# Fitting a helical minibinder to a streptococcal transcriptional regulator

A hydrophobic surface bordered by charges poses a double problem: a binder must cover the nonpolar side chains closely enough to displace water, while leaving the charged groups solvated or paired. The site here, on a helix-turn-helix transcriptional regulator from Streptococcus, was of this kind.

Target sequence: MDLKVESNLVHLLNHKGFDNKRLAEELGVNLRSVQRWVAGDTIPDLESLVKMSFIFDCRLDDLVSYKSLANSDFNREDCFSYKDLTELGLNGSMAHGIIKQINSTKKVEDIPVMLVDNKVKLVYKADVVDLLNDLLEKVS

Starting binder: DRAYIIELFPAFMNGDQKEQVRYAKQLLREIEEDEDLSRKDKKIFLAILLAEVIKIYEKALNQ

Computed backbone of the complex, before any changes:
Amino acid sequence: MDLKVESNLVHLLNHKGFDNKRLAEELGVNLRSVQRWVAGDTIPDLESLVKMSFIFDCRLDDLVSYKSLANSDFNREDCFSYKDLTELGLNGSMAHGIIKQINSTKKVEDIPVMLVDNKVKLVYKADVVDLLNDLLEKVS
Amino acid sequence: DRAYIIELFPAFMNGDQKEQVRYAKQLLREIEEDEDLSRKDKKIFLAILLAEVIKIYEKALNQ
Repeated sequence: MDLKVESNLVHLLNHKGFDNKRLAEELGVNLRSVQRWVAGDTIPDLESLVKMSFIFDCRLDDLVSYKSLANSDFNREDCFSYKDLTELGLNGSMAHGIIKQINSTKKVEDIPVMLVDNKVKLVYKADVVDLLNDLLEKVS
Repeated sequence: DRAYIIELFPAFMNGDQKEQVRYAKQLLREIEEDEDLSRKDKKIFLAILLAEVIKIYEKALNQ
């Protein structure tokens, strides 16, 4: 699962009248940890999040949000994986290069990704057709 | 027609580069335009065609 987890600390600190130093003191953590959390450089550990939910009298959902970075709204049969390509006769270097080349020009939300166990980037059949047409024009 | 597409592959494989490009373009059209061709067969034919077209392209770059 490819997720971006964000903490919503700046808004909550401002709303509750906390500065970073006060939060660090109440949590029993060093100020630098809080500074990194507020900057978005790191995500607080679960224990710190639970403590903050009590301090701010809010839900954990109010402290963190997430966004899926993977496009899961696609038909798998319209796509090639690395394994599909190698099972159909491409060597691994060729299969890897094709997937990289096709996806290098795409926005992350437009790349089809299998979400089962590991994120595995795919390519659409339509993009393979476009690549074929491009290559054939270049050699004509 | 699946049988027709299969027959085109030997012609594609045995041609010179100009003939290979012509037959590859024909294969691509036939694969895309065949409404009765299964999704699995389309994937198989596209992968085979892609592997061979990349070889043609790589040879052209080395000349």

All structures and binding effects described here were predicted, and none was measured.

The binder met the target through its second and third helices. Each trial introduced mutations into the template, meaning the best design so far. Residues numbered up to 63 below belong to the binder, and all higher numbers to the target.

## Trial 1: p.Ala51Tyr and p.Val53His

In helix 3, Ala51 rested on target Leu90, and Val53 on Leu132, Leu135 and Leu136. Built from the template, the variant was predicted to be a far weaker binder and was discarded.

No reliable complex emerged. Burying a polar histidine among leucines was probably costly, although the tyrosine may have contributed.

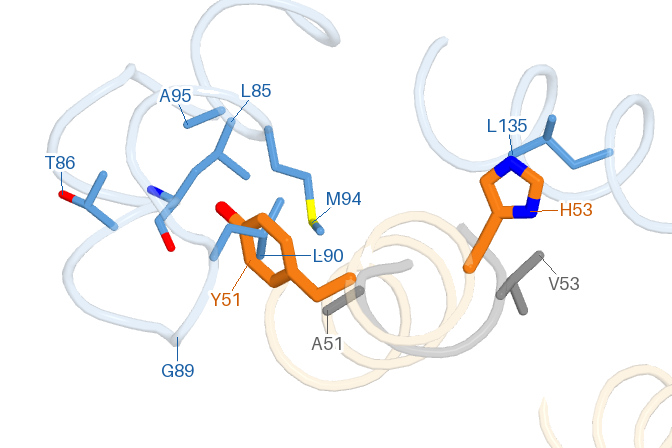
The p.Val53His and p.Ala51Tyr mutations on the template's pose, with old side chains gray, new ones orange and target residues, including Leu90, Met94 and Leu135, blue. The close-ups each come from a single predicted structure, whose polar contacts are dashed; the discussion ignores those that don't recur across predictions.

## Trial 2: p.Ala24Met, p.Ala51Arg, p.Lys55Ile and p.Ala60Lys

Ala24 in helix 2 touched target Leu136. In helix 3, Ala51 touched Leu90, Lys55 had no lasting partner, and Ala60 grazed Val139. Predicted binding was judged better, and this variant became the template.

Met24 and Arg51 kept their predecessors' partners, Ile55 brushed Met94, and Lys60 lay against Val139 while hydrogen bonding to the Lys138 backbone. Elsewhere, Arg39 gained a salt bridge to target Asp78, Leu46 reached Phe80, and Leu50 reached Val128. Longer side chains may have extended the interface, but no single mutation could be credited.

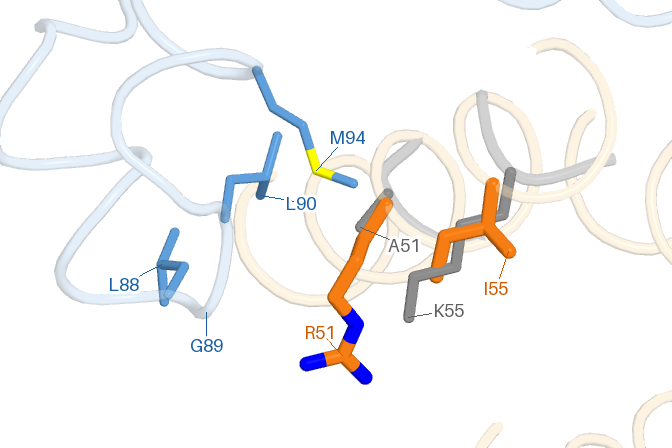
The p.Ala51Arg and p.Lys55Ile mutations near target Leu88, Leu90 and Met94.

## Trial 3: p.Glu32Asp, p.Lys43Arg, p.Leu46Tyr and p.Leu50Trp

Glu32 in helix 2 touched target Val129. In helix 3, Lys43 paired with Asp84, hydrogen bonded to the Cys79 backbone and leaned on Phe80, close to the similarly charged Arg76. Leu46 met Phe80, Lys125 and Val129, and Leu50 met Ile98, Val128 and Leu132. The mutated complex was expected to form far less readily, so the template stayed.

The binder could not be placed with confidence. Bulky aromatic rings may have overfilled spaces that suited leucine.

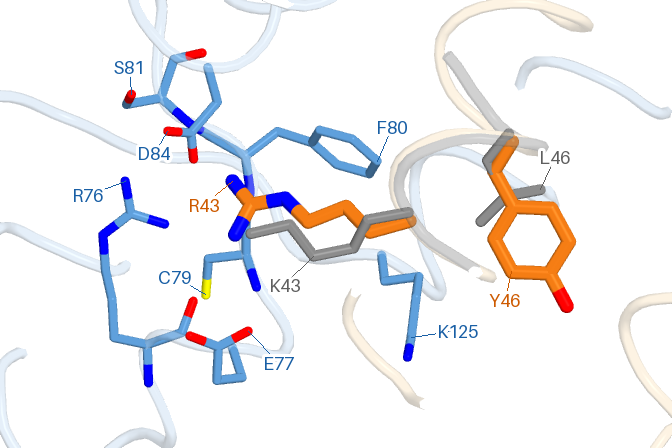
The p.Lys43Arg and p.Leu46Tyr mutations on the template's pose, near target Phe80, Asp84 and Lys125.

## Trial 4: p.Val21Gln, p.Leu28Gln, p.Glu32Gln and p.Lys60Asn

Along helix 2, Val21 touched target Val139 and Ser140, Leu28 touched Val129 and Leu132, and Glu32 touched Val129. Lys60 engaged Lys138 and Val139. In modelled binding, the variant was far inferior to the template and was dropped.

Its position was uncertain. Amides are costly to remove from water, so they probably covered this nonpolar stretch poorly.

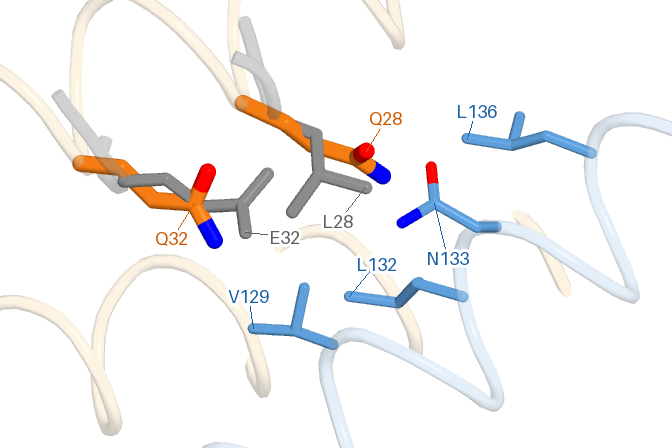
The p.Leu28Gln and p.Glu32Gln mutations on the template's pose, near target Val129 and Leu132.

## Trial 5: p.Leu46Ile, p.Ala47Ser, p.Ile56Val and p.Lys60Asp

Along helix 3, Leu46 met target Phe80, Lys125 and Val129, Ala47 met Leu88, and Ile56 met Val139, as did Lys60, which also bonded to the Lys138 backbone. The prediction was much poorer binding, and the template stood.

No dependable arrangement was found. Aspartate cannot donate lysine's hydrogen bond, and serine would bring a hydroxyl toward a leucine; either might have hurt.

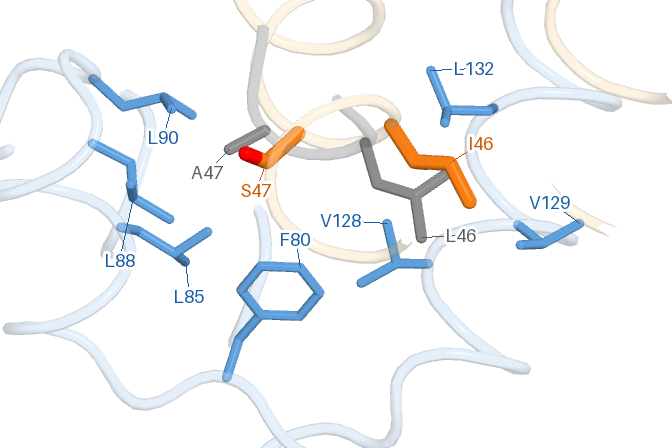
The p.Leu46Ile and p.Ala47Ser mutations on the template's pose, near target Phe80, Leu88 and Val129.

## Trial 6: p.Glu32Leu and p.Leu50Phe

Glu32 lay against target Val129, and Leu50 among Ile98, Val128 and Leu132. The variant was computed to be a much weaker binder and was set aside.

Its contacts could not be established. Added hydrophobicity was evidently insufficient: the rigid ring may have fitted badly, or the glutamate's charge may have mattered.

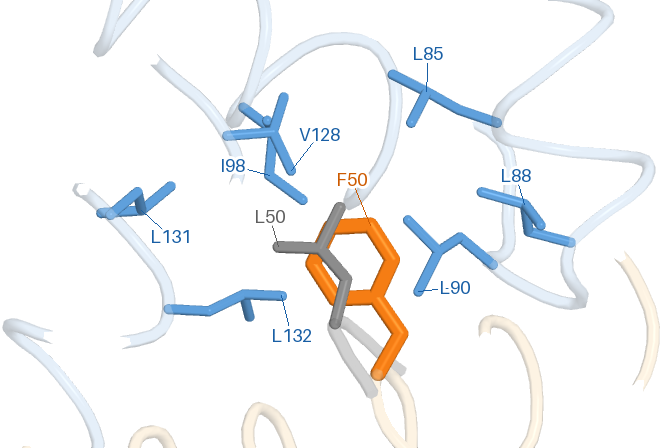
The p.Leu50Phe mutation among target Ile98, Val128 and Leu132.

## Trial 7: p.Leu28Ala and p.Leu49Ile

Leu28 and Leu49 converged on target Leu132 from helices 2 and 3, with Leu28 also covering Val129. Predicted binding was judged far worse, leaving the template unchanged.

No convincing complex resulted. Alanine would remove nonpolar surface, while isoleucine branches closer to the backbone, so together they may have loosened the packing around Leu132.

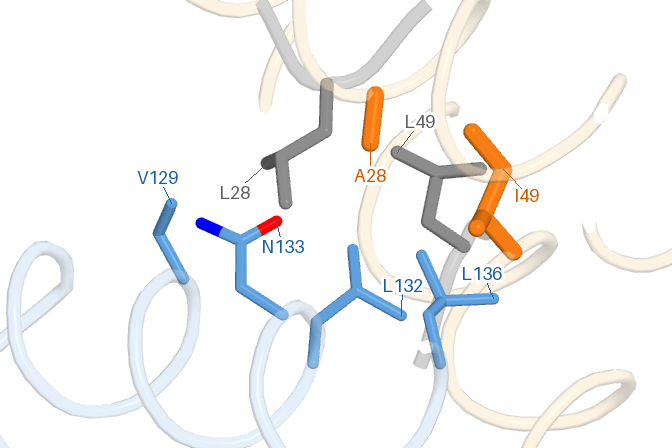
The p.Leu28Ala and p.Leu49Ile mutations near target Val129, Leu132 and Leu136.

## Trial 8: p.Met24Ile, p.Lys25Met, p.Arg39Thr and p.Tyr57Phe

Met24 and Lys25 covered target Leu136, and Lys25 also formed a salt bridge with Glu137 and a hydrogen bond with Ser140. In helix 3, Arg39 touched Glu77 and paired with Asp78, while Tyr57 met Leu135, Lys138 and Val139. The complex was expected to form much less readily, and the mutations were abandoned.

The binding mode was unresolved. Removing positive charges opposite acidic residues was one plausible cause.

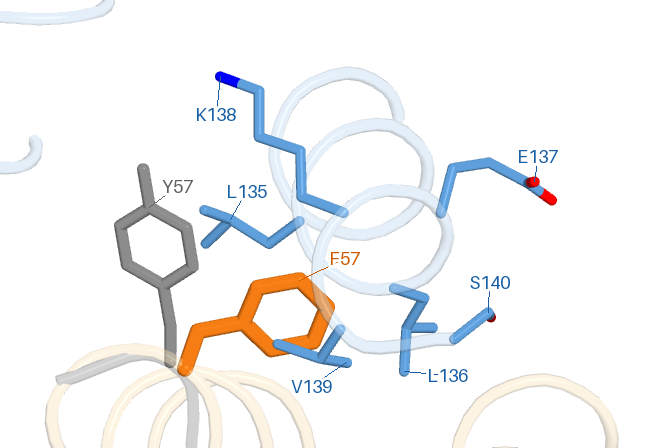
The p.Tyr57Phe mutation on the template's pose, near target Leu135, Lys138 and Val139.

## Trial 9: p.Ile56His and p.Lys60Tyr

Near the binder's C terminus, Ile56 and Lys60 both touched target Val139, and Lys60 bonded to the Lys138 backbone. Predicted binding was far inferior to that of the template, which was retained.

No trustworthy placement emerged. The rings may have fitted around Val139 less easily than the aliphatic chains did.

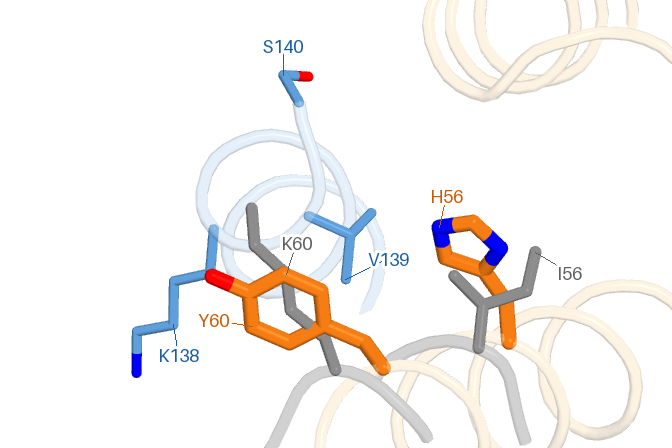
The p.Lys60Tyr and p.Ile56His mutations on the template's pose, near target Lys138, Val139 and Ser140.

## Trial 10: p.Ile54Asn and p.Lys60Ala

Ile54 in helix 3 covered target Met94 and Ile98, while Lys60 held Val139 and the Lys138 backbone. The computed verdict was poorer binding, and neither mutation was kept.

Asn54 still touched Met94 but no longer Ile98, and Ala60 made no lasting contact. Reduced nonpolar coverage and the missing hydrogen bond could each have contributed.

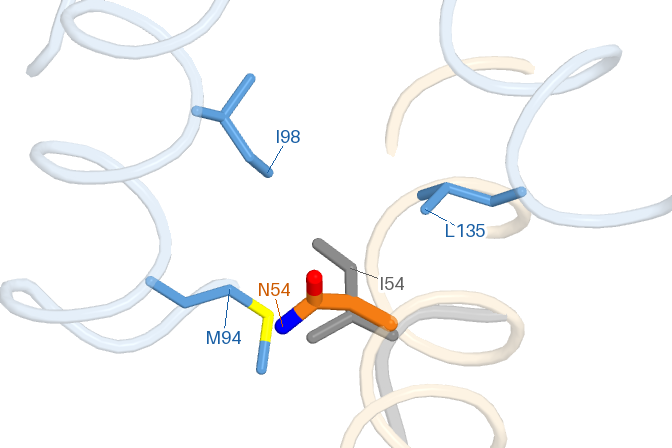
The p.Ile54Asn mutation near target Met94, Ile98 and Leu135.

## Trial 11: p.Leu28Asn, p.Lys42Gly, p.Lys43Arg and p.Leu46Ile

Leu28 covered target Val129 and Leu132. Early in helix 3, Lys42 grazed Lys125, Lys43 engaged Cys79, Phe80 and Asp84, and Leu46 met Phe80, Lys125 and Val129. The variant was predicted to be the weaker binder by far and was discarded.

Its interface remained undefined. Glycine may have destabilized the helix, and asparagine probably suited Leu28's nonpolar partners poorly.

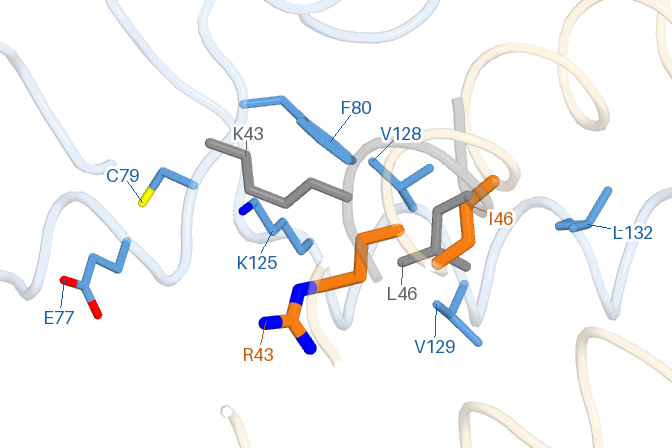
The p.Lys43Arg and p.Leu46Ile mutations near target Cys79, Phe80 and Lys125.

## Trial 12: p.Lys25Asn and p.Glu32Asp

In helix 2, Lys25 reached target Leu136, Glu137 and Ser140, and Glu32 leaned on Val129. Modelled binding was judged much worse, so the template remained.

No reliable structure of the complex was obtained. Both replacements were shorter and less favorable to helices, and asparagine could not form a salt bridge, so reach, charge or helix stability may have suffered.

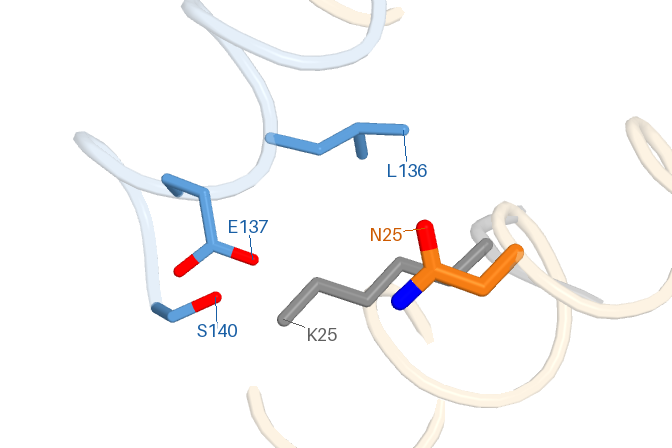
The p.Lys25Asn mutation on the template's pose, near target Leu136, Glu137 and Ser140.

## Trial 13: p.Gln17Arg, p.Ala47Val, p.Leu50Asn and p.Tyr57Asp

Gln17 in helix 2 skimmed target Val139, and Ala47 touched Leu88. Leu50 met Ile98, Val128 and Leu132, and Tyr57 met Leu135, Lys138 and Val139. The complex was expected to form far less readily, and the variant was dropped.

The binder found no clear seat. Polar groups at positions 50 and 57 probably mismatched their hydrophobic surroundings, and valine may have crowded Leu88.

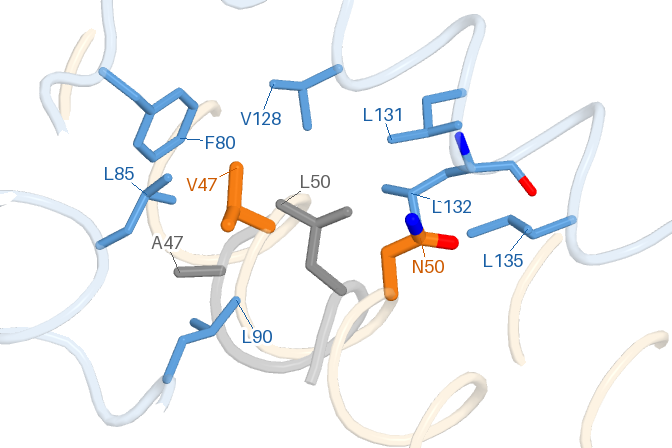
The p.Leu50Asn and p.Ala47Val mutations on the template's pose, near target Leu85, Val128 and Leu132.

## Trial 14: p.Lys25His and p.Lys43Ala

Both lysines combined packing with polar bonds: Lys25 with target Leu136, Glu137 and Ser140, and Lys43 with Phe80, Asp84 and the Cys79 backbone, near Arg76. In predicted binding, the variant was far inferior, and the template stayed.

His25 kept only Leu136 and Ala43 only Phe80, while Leu46 lost Phe80 and Lys125. The lost salt bridges, hydrogen bonds and packing probably outweighed any relief from repulsion by Arg76.

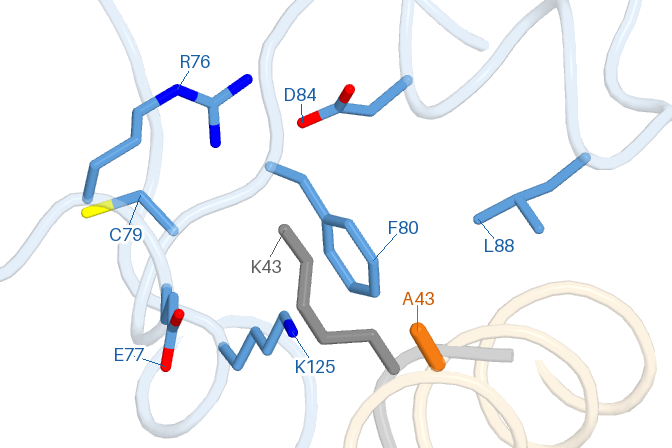
The p.Lys43Ala mutation near target Arg76, Cys79, Phe80 and Asp84.

## Trial 15: p.Lys25Tyr and p.Ala47Ile

Lys25 engaged target Leu136, Glu137 and Ser140, and the Ala47 methyl group sat against Leu88. The calculated result was much poorer binding, and the pair was rejected.

New contacts could not be assigned. Tyrosine lacked the charge to pair with Glu137, and isoleucine may have needed more room than position 47 offered.

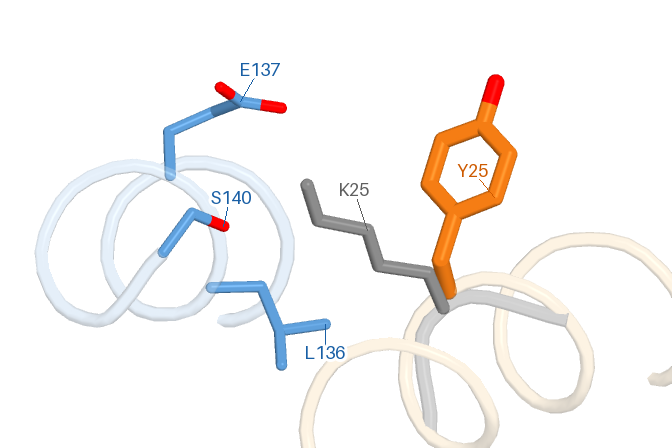
The p.Lys25Tyr mutation on the template's pose, near target Leu136, Glu137 and Ser140.

## Trial 16: p.Arg39Tyr and p.Leu50Ala

Arg39 touched target Glu77 and paired with Asp78, while Leu50 met Ile98, Val128 and Leu132. The variant was predicted to bind about as strongly as the template, which was kept.

Tyr39 retained only Glu77, and Ala50 only Leu132. Val21 shifted from Val139 to Leu136 and Leu46 gained Val128, while Lys25 lost its bond to Ser140 and Leu28 lost Val129. Repacking may have compensated, but the contacts did not fully explain this tolerance.

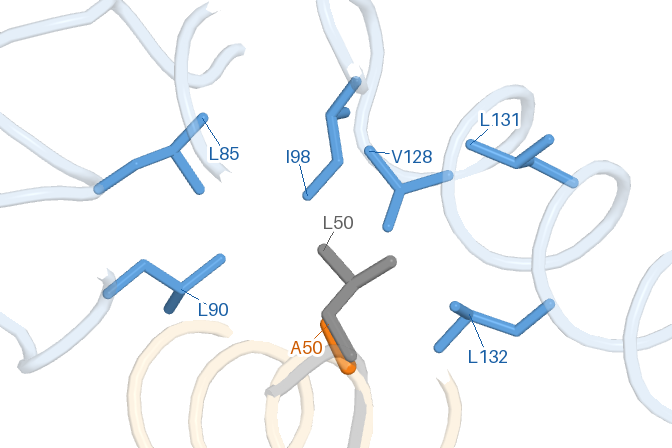
The p.Leu50Ala mutation among target Ile98, Val128 and Leu132.

## Trial 17: p.Gly15Ala and p.Leu27Ile

Neither Gly15, in a loop, nor Leu27, in helix 2, had a consistent partner on the target. Predicted binding was judged better, and the variant became the template.

Ala15 and Ile27 likewise made no lasting contact, while Val53 lost target Leu132 and Lys60 lost Val139. The contacts did not explain the gain; a stiffer loop or altered packing within the binder might have been responsible.

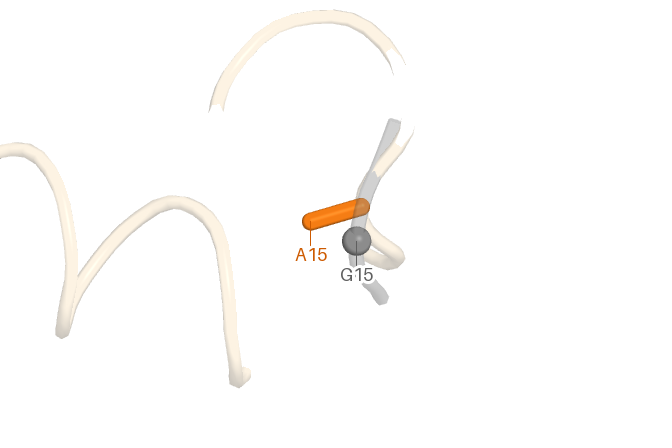
The p.Gly15Ala mutation, with no target residue near enough to be drawn.

## Trial 18: p.Leu28Ser, p.Arg39Met, p.Ala47Asp and p.Tyr57Phe

Leu28 covered target Val129 and Leu132, Arg39 now paired with Glu77, Ala47 touched Leu88, and Tyr57 met Leu135, Lys138 and Val139. The complex was expected to form much less readily, so the template stood.

No credible binding arrangement appeared. A carboxylate against Leu88 and a small polar residue at position 28 were both likely liabilities.

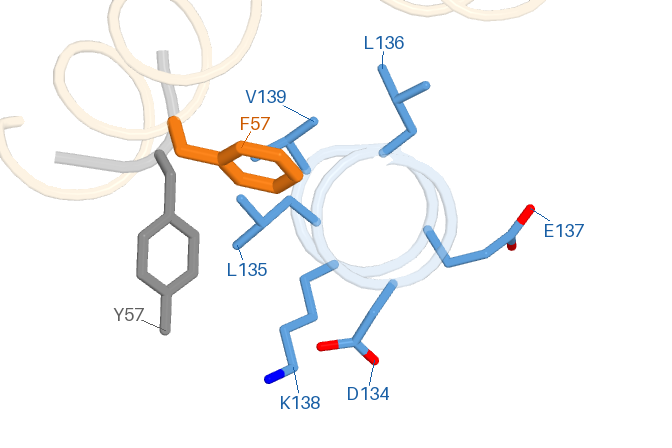
The p.Tyr57Phe mutation on the template's pose, near target Leu135, Lys138 and Val139.

## The resulting design

The best design came from trial 17 and carried p.Gly15Ala, p.Ala24Met, p.Leu27Ile, p.Ala51Arg, p.Lys55Ile and p.Ala60Lys. It was predicted to bind better than the starting binder, with a confidently modelled interface.

Final binder: DRAYIIELFPAFMNADQKEQVRYMKQILREIEEDEDLSRKDKKIFLAILLREVIIIYEKKLNQ

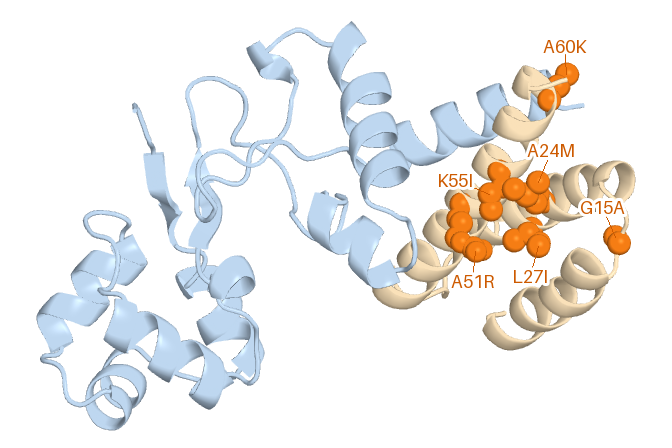
The whole final complex, with the target pale blue, the binder pale orange and side chains differing from the start as orange spheres.

## What the target wanted from a binder

The predictions favored a nonpolar center: binder Leu28, Leu46, Leu49 and Val53 along the target helix bearing Val129, Leu132 and Leu136, a small Ala47 against Leu88, and Ile54 over Met94 and Ile98. Val21, Met24, Ile56 and Tyr57 extended this cover toward the target's C terminus. Position 50 accommodated leucine or, alongside p.Arg39Tyr, alanine.

At the rim, they favored long, positive side chains, with Lys25 reaching target Glu137, Lys43 reaching Asp84 and the Cys79 backbone, and Lys60 reaching the Lys138 backbone. The Arg39 salt bridge appeared more dispensable.

They disfavored variants with polar groups in the center, aromatic rings at position 46 or 50, larger residues at 47, or replacements for Glu32 or those rim lysines. Because mutations always came in groups, each of these positional preferences remained an inference.